The target is a DUF1795 domain-containing protein from an Oscillospiraceae bacterium.

Target sequence: MNNTILLECENFSLSLDFQVFESDISYSSNTILSVSVSSEGFSASTTMDIDIKDIQTFCNELQKTYDSLKGEAKIQEPYGNQQYILFTGDKKGHIFVSGMLNSNGASGFWQELKFENCLDQTFLPQFLRKLTALSSKYTK

Starting minibinder sequence: DIEDYSPEDRAKAEIIRAELVARFGELGLKYFERYAYDMLDALAAKDEDEVAYFYGKAIRRTRAAQ

The two are predicted to dock like this:
Amino acid sequence: MNNTILLECENFSLSLDFQVFESDISYSSNTILSVSVSSEGFSASTTMDIDIKDIQTFCNELQKTYDSLKGEAKIQEPYGNQQYILFTGDKKGHIFVSGMLNSNGASGFWQELKFENCLDQTFLPQFLRKLTALSSKYTK
Amino acid sequence: DIEDYSPEDRAKAEIIRAELVARFGELGLKYFERYAYDMLDALAAKDEDEVAYFYGKAIRRTRAAQ
């Protein structure tokens, strides 16, 4: 069972690995999302606590952003350290990715990475198809 | 610091601690302690959704670690 979904561009990569707790699906915190990002030589690996049902909303908004090159789509941790991953259209033909990820690590020392990059849009359709397929398992 | 929180909020957090320990033993205690101040802050804010979020986080992280 591997729910890893990749977005790999020349100067940016994002890996999302979903551990969904299906017995808890009715609760708003039912998924541990493992995130790895690399952007311009900086990298972070951490986890977010999210509701898998919010990923369907994210997929819908990312599809609209891809189609129109405007708007935004966000994966957001609702409480705590407020981690997020955000895709935005600039209305000029670009889609940007940004976010803020953090961790205390095993030793309790705070680390964070705030990143941004411009995406090669040709990689978005496959990423979005895989993510949509994953999220559709939990929407009913 | 724990003394920054009302006795009522601390008692509510103790109920959560007891439930995690009853379900998961020492591992449940570990993850309660990891998020205890987050839970206390949520209790002080009277935000029931935030309390549920951190309680759920403690449960799932404990289950993932088993």

All structures and effects on binding described here are computed by a model, not measured.

## Leucine at position 61

What does p.Arg61Leu, in the binder's third helix, do to the starting design? Predicted affinity is much lower. Arg61 rests against target Ile32, hydrogen-bonds to target Thr47 and forms a salt bridge with target Asp49. Leucine keeps only the Ile32 contact.

Nearby charges also rearrange: binder Lys57 leaves target Asp49 for Glu77, binder Arg60 pairs with that aspartate, and binder Arg63 loses its salt bridge to target Asp24. Disrupting this polar network probably explains the drop. The starting sequence remains the working design.

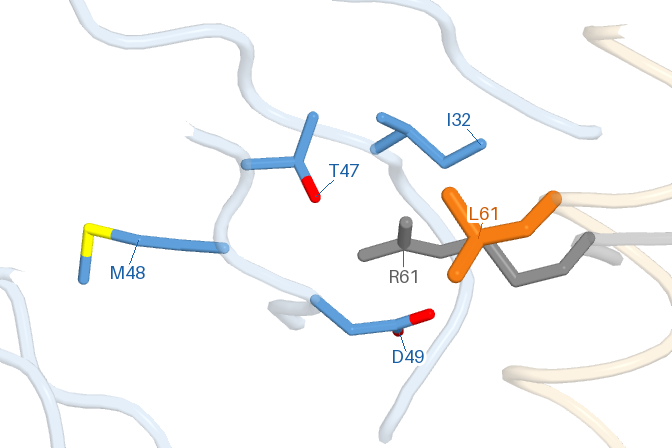
The p.Arg61Leu replacement, with the old side chain in gray, the new one in orange and target Ile32, Thr47, Met48 and Asp49 in blue. Here and below, any dashes link polar atoms that lie close in one sampled model; only those that persist from model to model count as bonds in the text.

## Leucine at position 54

Can leucine stand in for an aromatic ring on the same helix, as in p.Phe54Leu? This mutant scores below the working design. Phe54 lies against Tyr79 and Gly80 in a target loop, whereas leucine finds no lasting contact. Both are hydrophobic, so the ring's reach and flat face seem to matter.

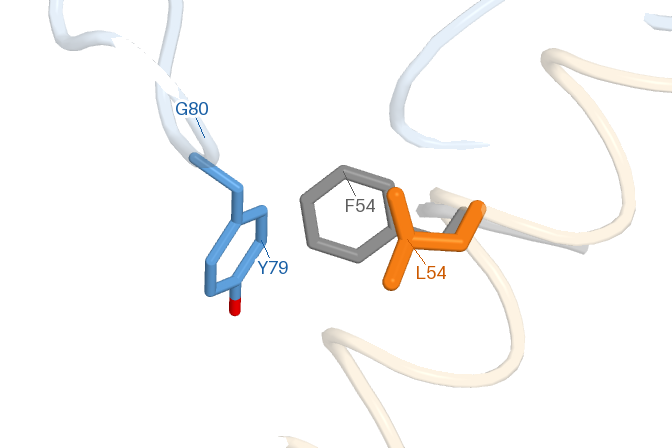
The p.Phe54Leu replacement beside target Tyr79 and Gly80.

## Isoleucine at position 50

How does p.Glu50Ile fare, one helical turn earlier? It is computed to be unfavorable. Glutamate and isoleucine both touch target Tyr79, so the contacts do not explain why exchanging a charged side chain for a branched hydrocarbon carries a cost.

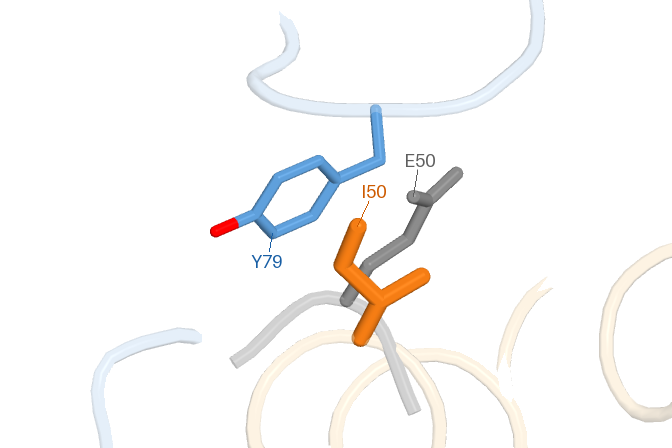
A close-up of p.Glu50Ile with target Tyr79.

## Leucine at position 50

What happens with p.Glu50Leu, which puts the branch farther from the backbone? The mutant is expected to be a much weaker binder than the working design. Leucine still meets target Tyr79, but its neighbors suffer. Binder Tyr53 loses its hydrogen bond to the backbone of target Asp49 and its contact with target Pro78, while binder Phe54 parts from target Tyr79. Leucine may change how the helix sits against this loop.

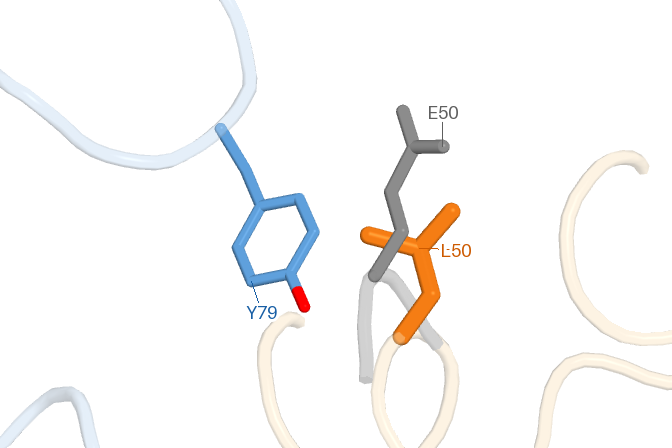
The p.Glu50Leu replacement next to target Tyr79.

## Leucine at position 57

What follows when p.Lys57Leu removes a positive charge from the third helix? Predicted affinity falls sharply. Lys57 lies against Asp49, on a target strand, and forms a salt bridge with it that leucine cannot make. That loss is a plausible cause, but the mutant cannot be placed reliably on the target, so its contacts are unknown.

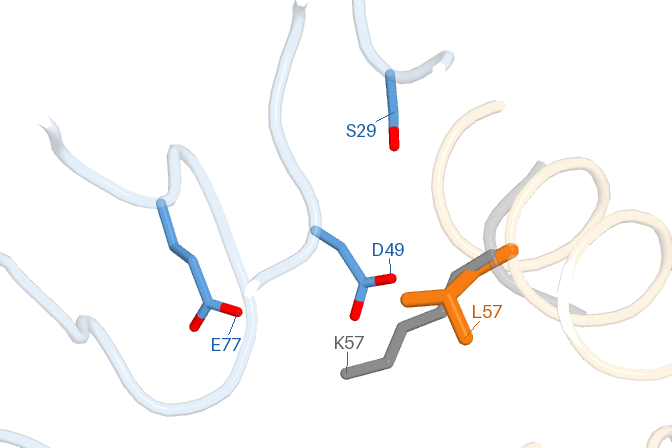
The p.Lys57Leu replacement with target Ser29, Asp49 and Glu77.

## Proline at position 50

How does the helix respond to p.Glu50Pro? The mutant scores below the working design. Proline preserves the contact with target Tyr79, and new salt bridges join binder Lys57 to target Glu77 and binder Arg60 to target Asp49. These gains do not account for a decline. Proline can strain a helix, though losing glutamate may itself be the problem.

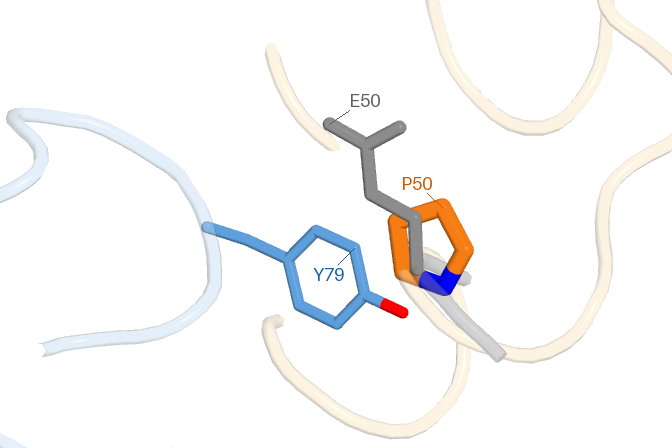
A view of p.Glu50Pro alongside target Tyr79.

## Glutamine at position 60

Can a neutral, polar side chain replace arginine farther along the helix, in p.Arg60Gln? Predicted affinity is about the same. Arg60 touches target Phe21, Ser29 and Asn30, hydrogen-bonds to the side chain and backbone of Ser29, and forms a salt bridge with target Asp24.

Glutamine gives up Ser29 but keeps Phe21 and Asn30, adds target Ile32 and hydrogen-bonds to Asp24. Binder Tyr55 and Ile59 also reach target Tyr27. Gains and losses appear to cancel, and the working design keeps arginine.

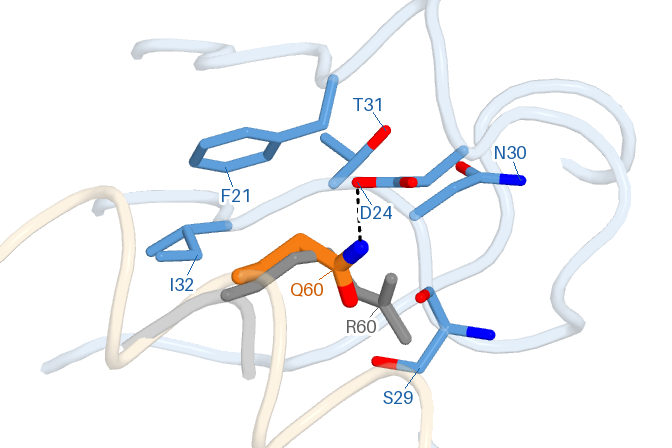
The p.Arg60Gln replacement among target Phe21, Asp24, Ser29, Asn30, Thr31 and Ile32.

## Valine at position 50

Does a compact hydrophobic residue, introduced by p.Glu50Val, suit this site? It is computed to be unfavorable. Valine touches target Tyr79 as glutamate does, so the contacts again offer no explanation. With isoleucine, leucine, proline and valine all scoring lower, the position may prefer glutamate's charge or polarity.

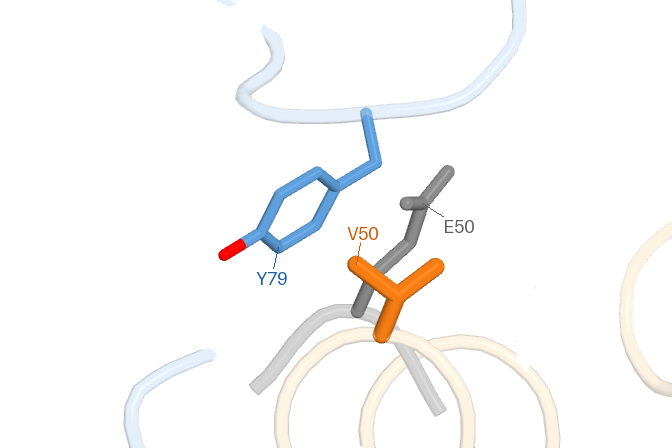
The p.Glu50Val replacement and target Tyr79.

## Methionine at position 53

What if p.Tyr53Met swaps a ring in the third helix for a flexible chain? This mutant scores far below the working design. Tyr53 nestles among target Ser29, Asp49, Pro78 and Tyr79 and hydrogen-bonds to the backbone of that aspartate. Methionine has neither the broad ring nor the hydroxyl, which likely help tie these parts of the target to the binder. The mutant's placement is too uncertain to assign new contacts.

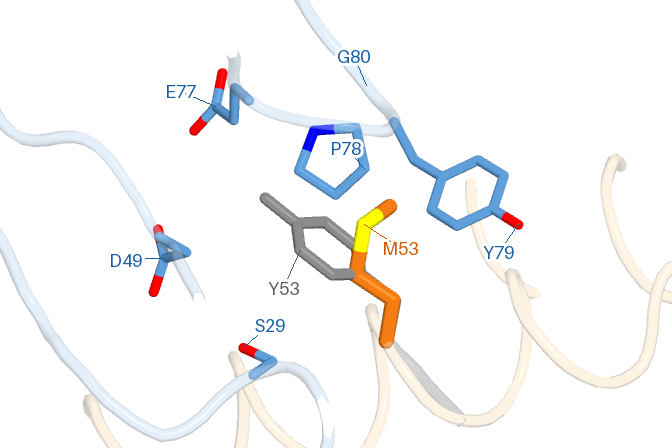
The p.Tyr53Met mutant laid onto the earlier design's pose, with target Ser29, Asp49, Glu77, Pro78, Tyr79 and Gly80.

## Arginine at position 55

What comes of adding a positive charge to this helix with p.Tyr55Arg? Predicted affinity is higher, and the mutant becomes the working design. Neither tyrosine nor arginine here makes sustained contact with the target. Binder Arg60 gains a salt bridge to target Asp49, but that bridge also appears in lower-scoring mutants, so it is not a sufficient explanation. The added charge might complement the acidic target surface from a distance.

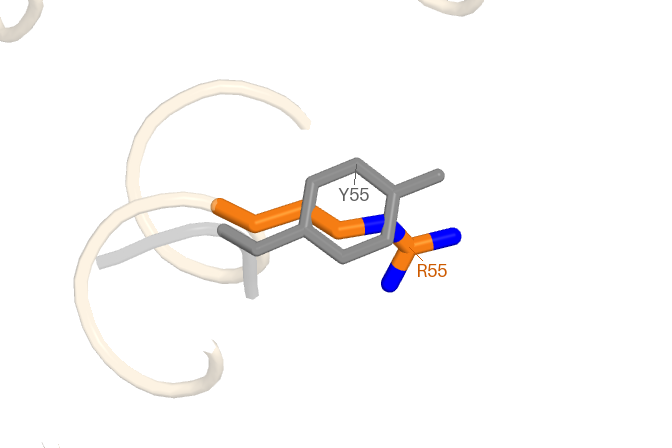
The p.Tyr55Arg replacement, with no target residue near enough to be drawn.

## Leucine at 54, with Arg55

Does p.Phe54Leu behave differently now that the binder carries Arg55? It is again computed to be unfavorable, this time by a large margin. As before, phenylalanine's contacts with target Tyr79 and Gly80 disappear and leucine establishes none of its own. The same loss in both backgrounds strengthens the case for keeping the ring.

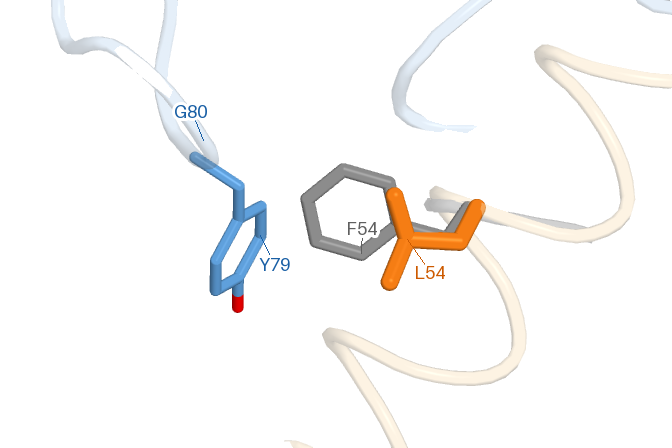
A close-up of p.Phe54Leu with target Tyr79 and Gly80.

## Histidine at position 61

How does a small polar ring perform in p.Arg61His? The mutant is expected to be a stronger binder, so His61 joins Arg55 in the working design. Histidine retains the contact with target Ile32, drops the hydrogen bond to target Thr47, and replaces the salt bridge to target Asp49 with a hydrogen bond.

Elsewhere, binder Tyr53 gains a hydrogen bond to target Glu77, and binder Arg60 releases target Asp49. Unlike leucine, histidine still gives the aspartate a polar partner, and it may do so with less crowding of positive charge than arginine.

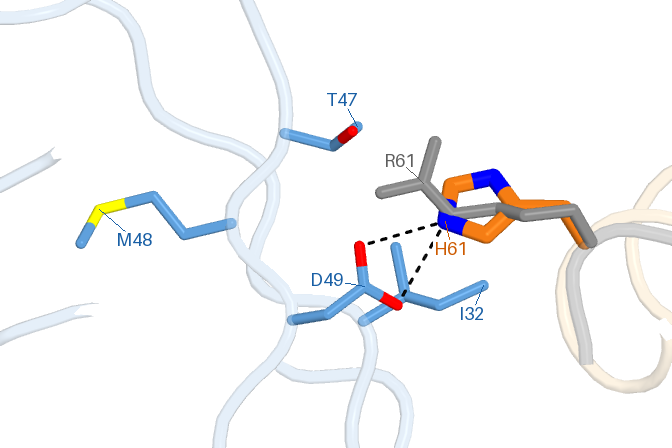
The p.Arg61His replacement facing target Ile32, Thr47, Met48 and Asp49.

## Methionine at position 60

Is a long nonpolar chain, as in p.Arg60Met, a match for arginine? Predicted affinity is much lower. Methionine keeps arginine's contacts with target Phe21, Ser29, Asn30 and Ile32, and even adds target Thr31 and Asp49. However, the salt bridge to target Asp24 and the hydrogen bonds to Ser29 vanish, as does the bond from binder Tyr53 to target Glu77.

Glutamine, which is tolerated in the starting design, still bonds to Asp24. The comparison suggests that a polar link matters more here than broader packing.

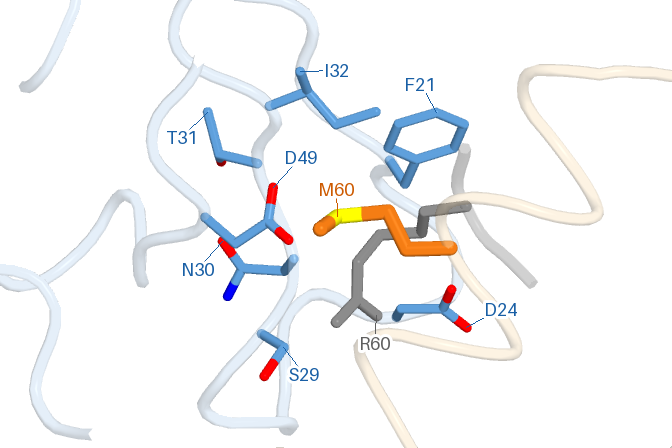
The p.Arg60Met replacement amid target Phe21, Asp24, Ser29, Asn30, Thr31, Ile32 and Asp49.

## Leucine at 50, with Arg55 and His61

What does p.Glu50Leu do in the updated binder? It scores far below the working design. Position 50 still touches target Tyr79, but binder Tyr53 again loses target Pro78 and the backbone hydrogen bond to target Asp49, and binder Phe54 again loses Tyr79. A replacement can preserve its own contact while unsettling those around it.

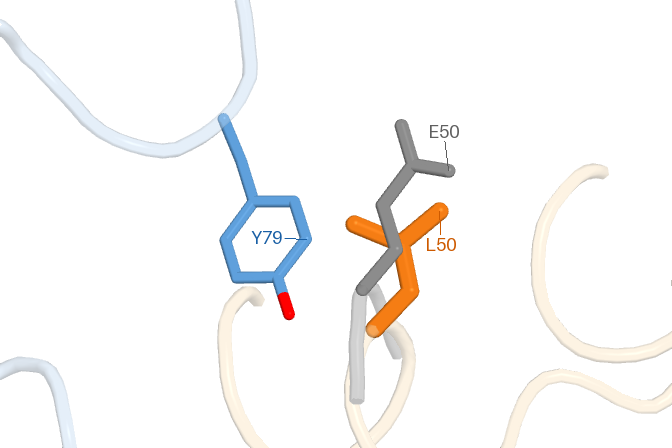
A view of p.Glu50Leu beside target Tyr79.

## Leucine at position 63

Near the end of the third helix, what is the effect of p.Arg63Leu? Predicted affinity is essentially unchanged. In the working design, Arg63 simply leans on target Phe21, without the bonds to target Ser23 and Asp24 seen in the starting design. Leucine meets Phe21 too, so the charge appears dispensable. With no clear gain, arginine stays.

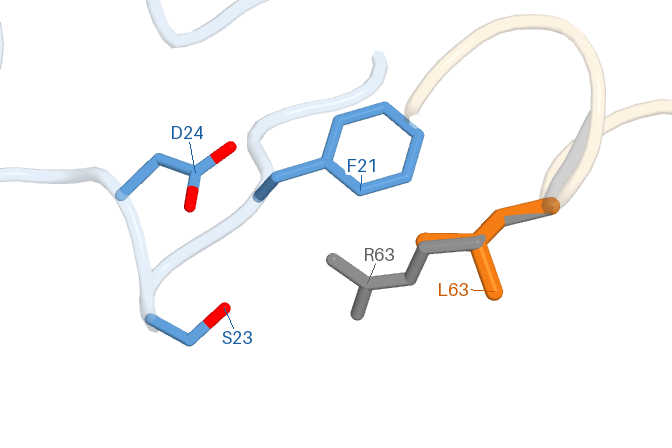
The p.Arg63Leu replacement with target Phe21, Ser23 and Asp24.

## Tyrosine at position 63

Does an aromatic ring, from p.Arg63Tyr, make a difference? The mutant scores about level with the working design and is not carried forward. Tyrosine touches target Phe21 just as arginine and leucine do, suggesting that quite different side chains can supply the nonpolar surface this contact uses.

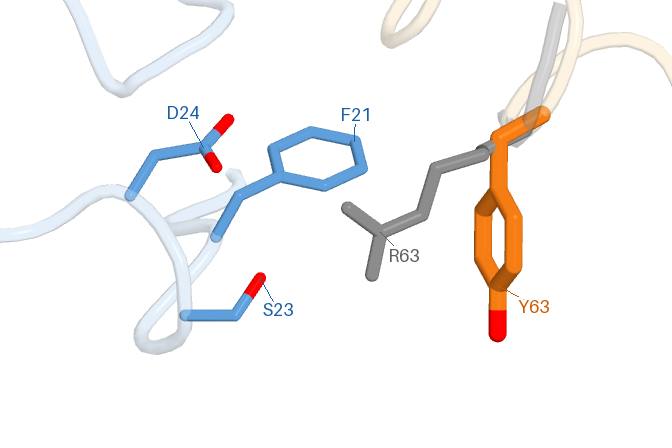
The p.Arg63Tyr replacement near target Phe21, Ser23 and Asp24.

## Glutamate at binder position 49

What happens when p.Asp49Glu lengthens the binder's own Asp49, in the third helix? The replacement is computed to be roughly neutral. Aspartate only grazes target Tyr79, while glutamate settles against it and hydrogen-bonds to target Ser28. The added contacts bring no clear benefit, perhaps because holding a longer side chain in place has its own cost. The working design keeps aspartate.

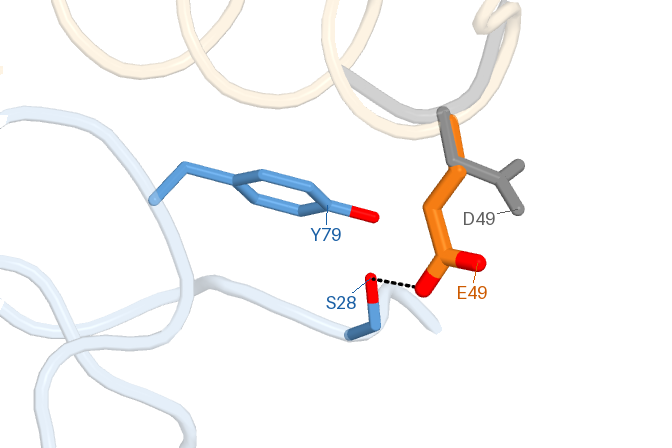
The binder's p.Asp49Glu replacement with target Ser28 and Tyr79.

## Phenylalanine at position 61

Can a nonpolar ring do histidine's job, in p.His61Phe? This mutant is expected to be a much weaker binder. Phenylalanine keeps target Ile32 and reaches target Thr47, but cannot make histidine's hydrogen bond to target Asp49. Binder Lys57 switches its salt bridge from that aspartate to target Glu77, and binder Arg60 takes its place. Leucine at position 61 brings the same switch, pointing to the missing polar partner as a shared cause.

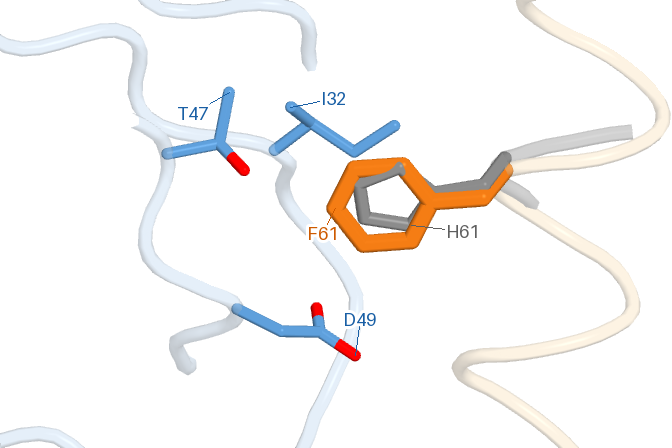
The p.His61Phe replacement beside target Ile32, Thr47 and Asp49.

## Tyrosine at position 61

What about a ring bearing a hydroxyl, as in p.His61Tyr? Predicted affinity is far lower than for the working design, so histidine stays. Tyrosine lies against target Ile32, Thr47 and Asp49, but its hydrogen bond goes to Thr47 instead of the aspartate. Binder Lys57 and Arg60 rearrange as they do with phenylalanine. Polarity alone seems insufficient: the better-scoring residues here, arginine and histidine, both bond directly to target Asp49.

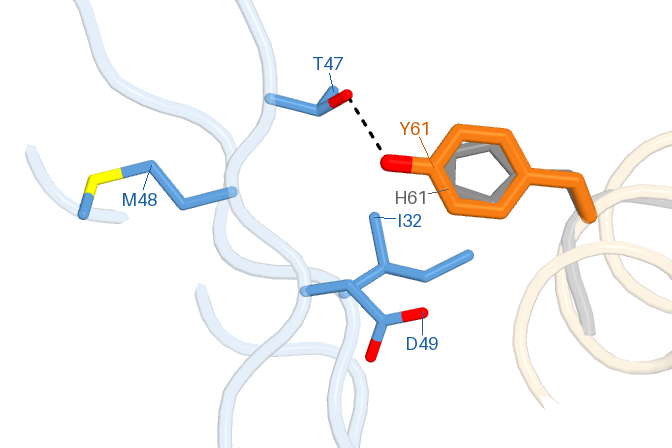
The p.His61Tyr replacement with target Ile32, Thr47, Met48 and Asp49.

## What this target wants from a binder

The best design overall carries p.Tyr55Arg and p.Arg61His. Its predicted affinity is much higher than that of the starting design, and its interface is modelled with confidence.

Final sequence: DIEDYSPEDRAKAEIIRAELVARFGELGLKYFERYAYDMLDALAAKDEDEVAYFRGKAIRHTRAAQ

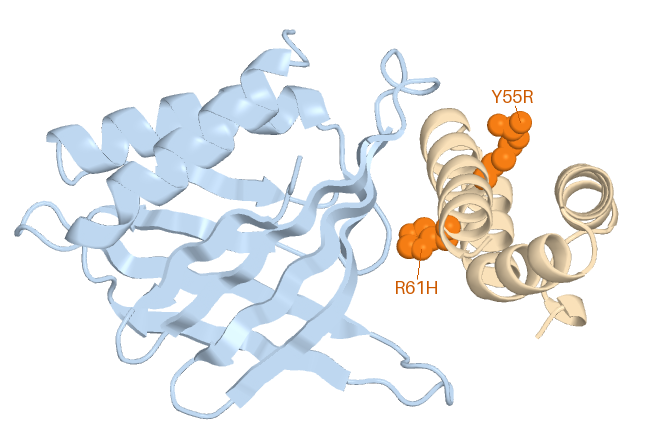
The whole final complex, with the target in pale blue, the binder in pale orange and the side chains changed by p.Tyr55Arg and p.Arg61His as orange spheres.

The predictions favor a helix that presents aromatic rings to the target's Glu77–Gly80 loop and polar partners to its aspartates. Binder Tyr53 and Phe54 supply the rings. Binder Lys57 and His61 engage target Asp49 through a salt bridge and a hydrogen bond, while position 60 does best with a side chain that can bond to target Asp24, such as arginine or glutamine.

Around this core of the binder, glutamate is preferred at position 50, and arginine is favored over tyrosine at 55 despite having no stable target contact. Position 63 accepts arginine, leucine or tyrosine, and binder position 49 accepts either acidic residue.

The predictions argue against methionine at 53, leucine at 54, tyrosine at 61, and the nonpolar replacements tried at 50, 57, 60 and 61. On this surface, extra packing is not expected to make up for losing a polar bond to target Asp24 at position 60 or to target Asp49 at position 61.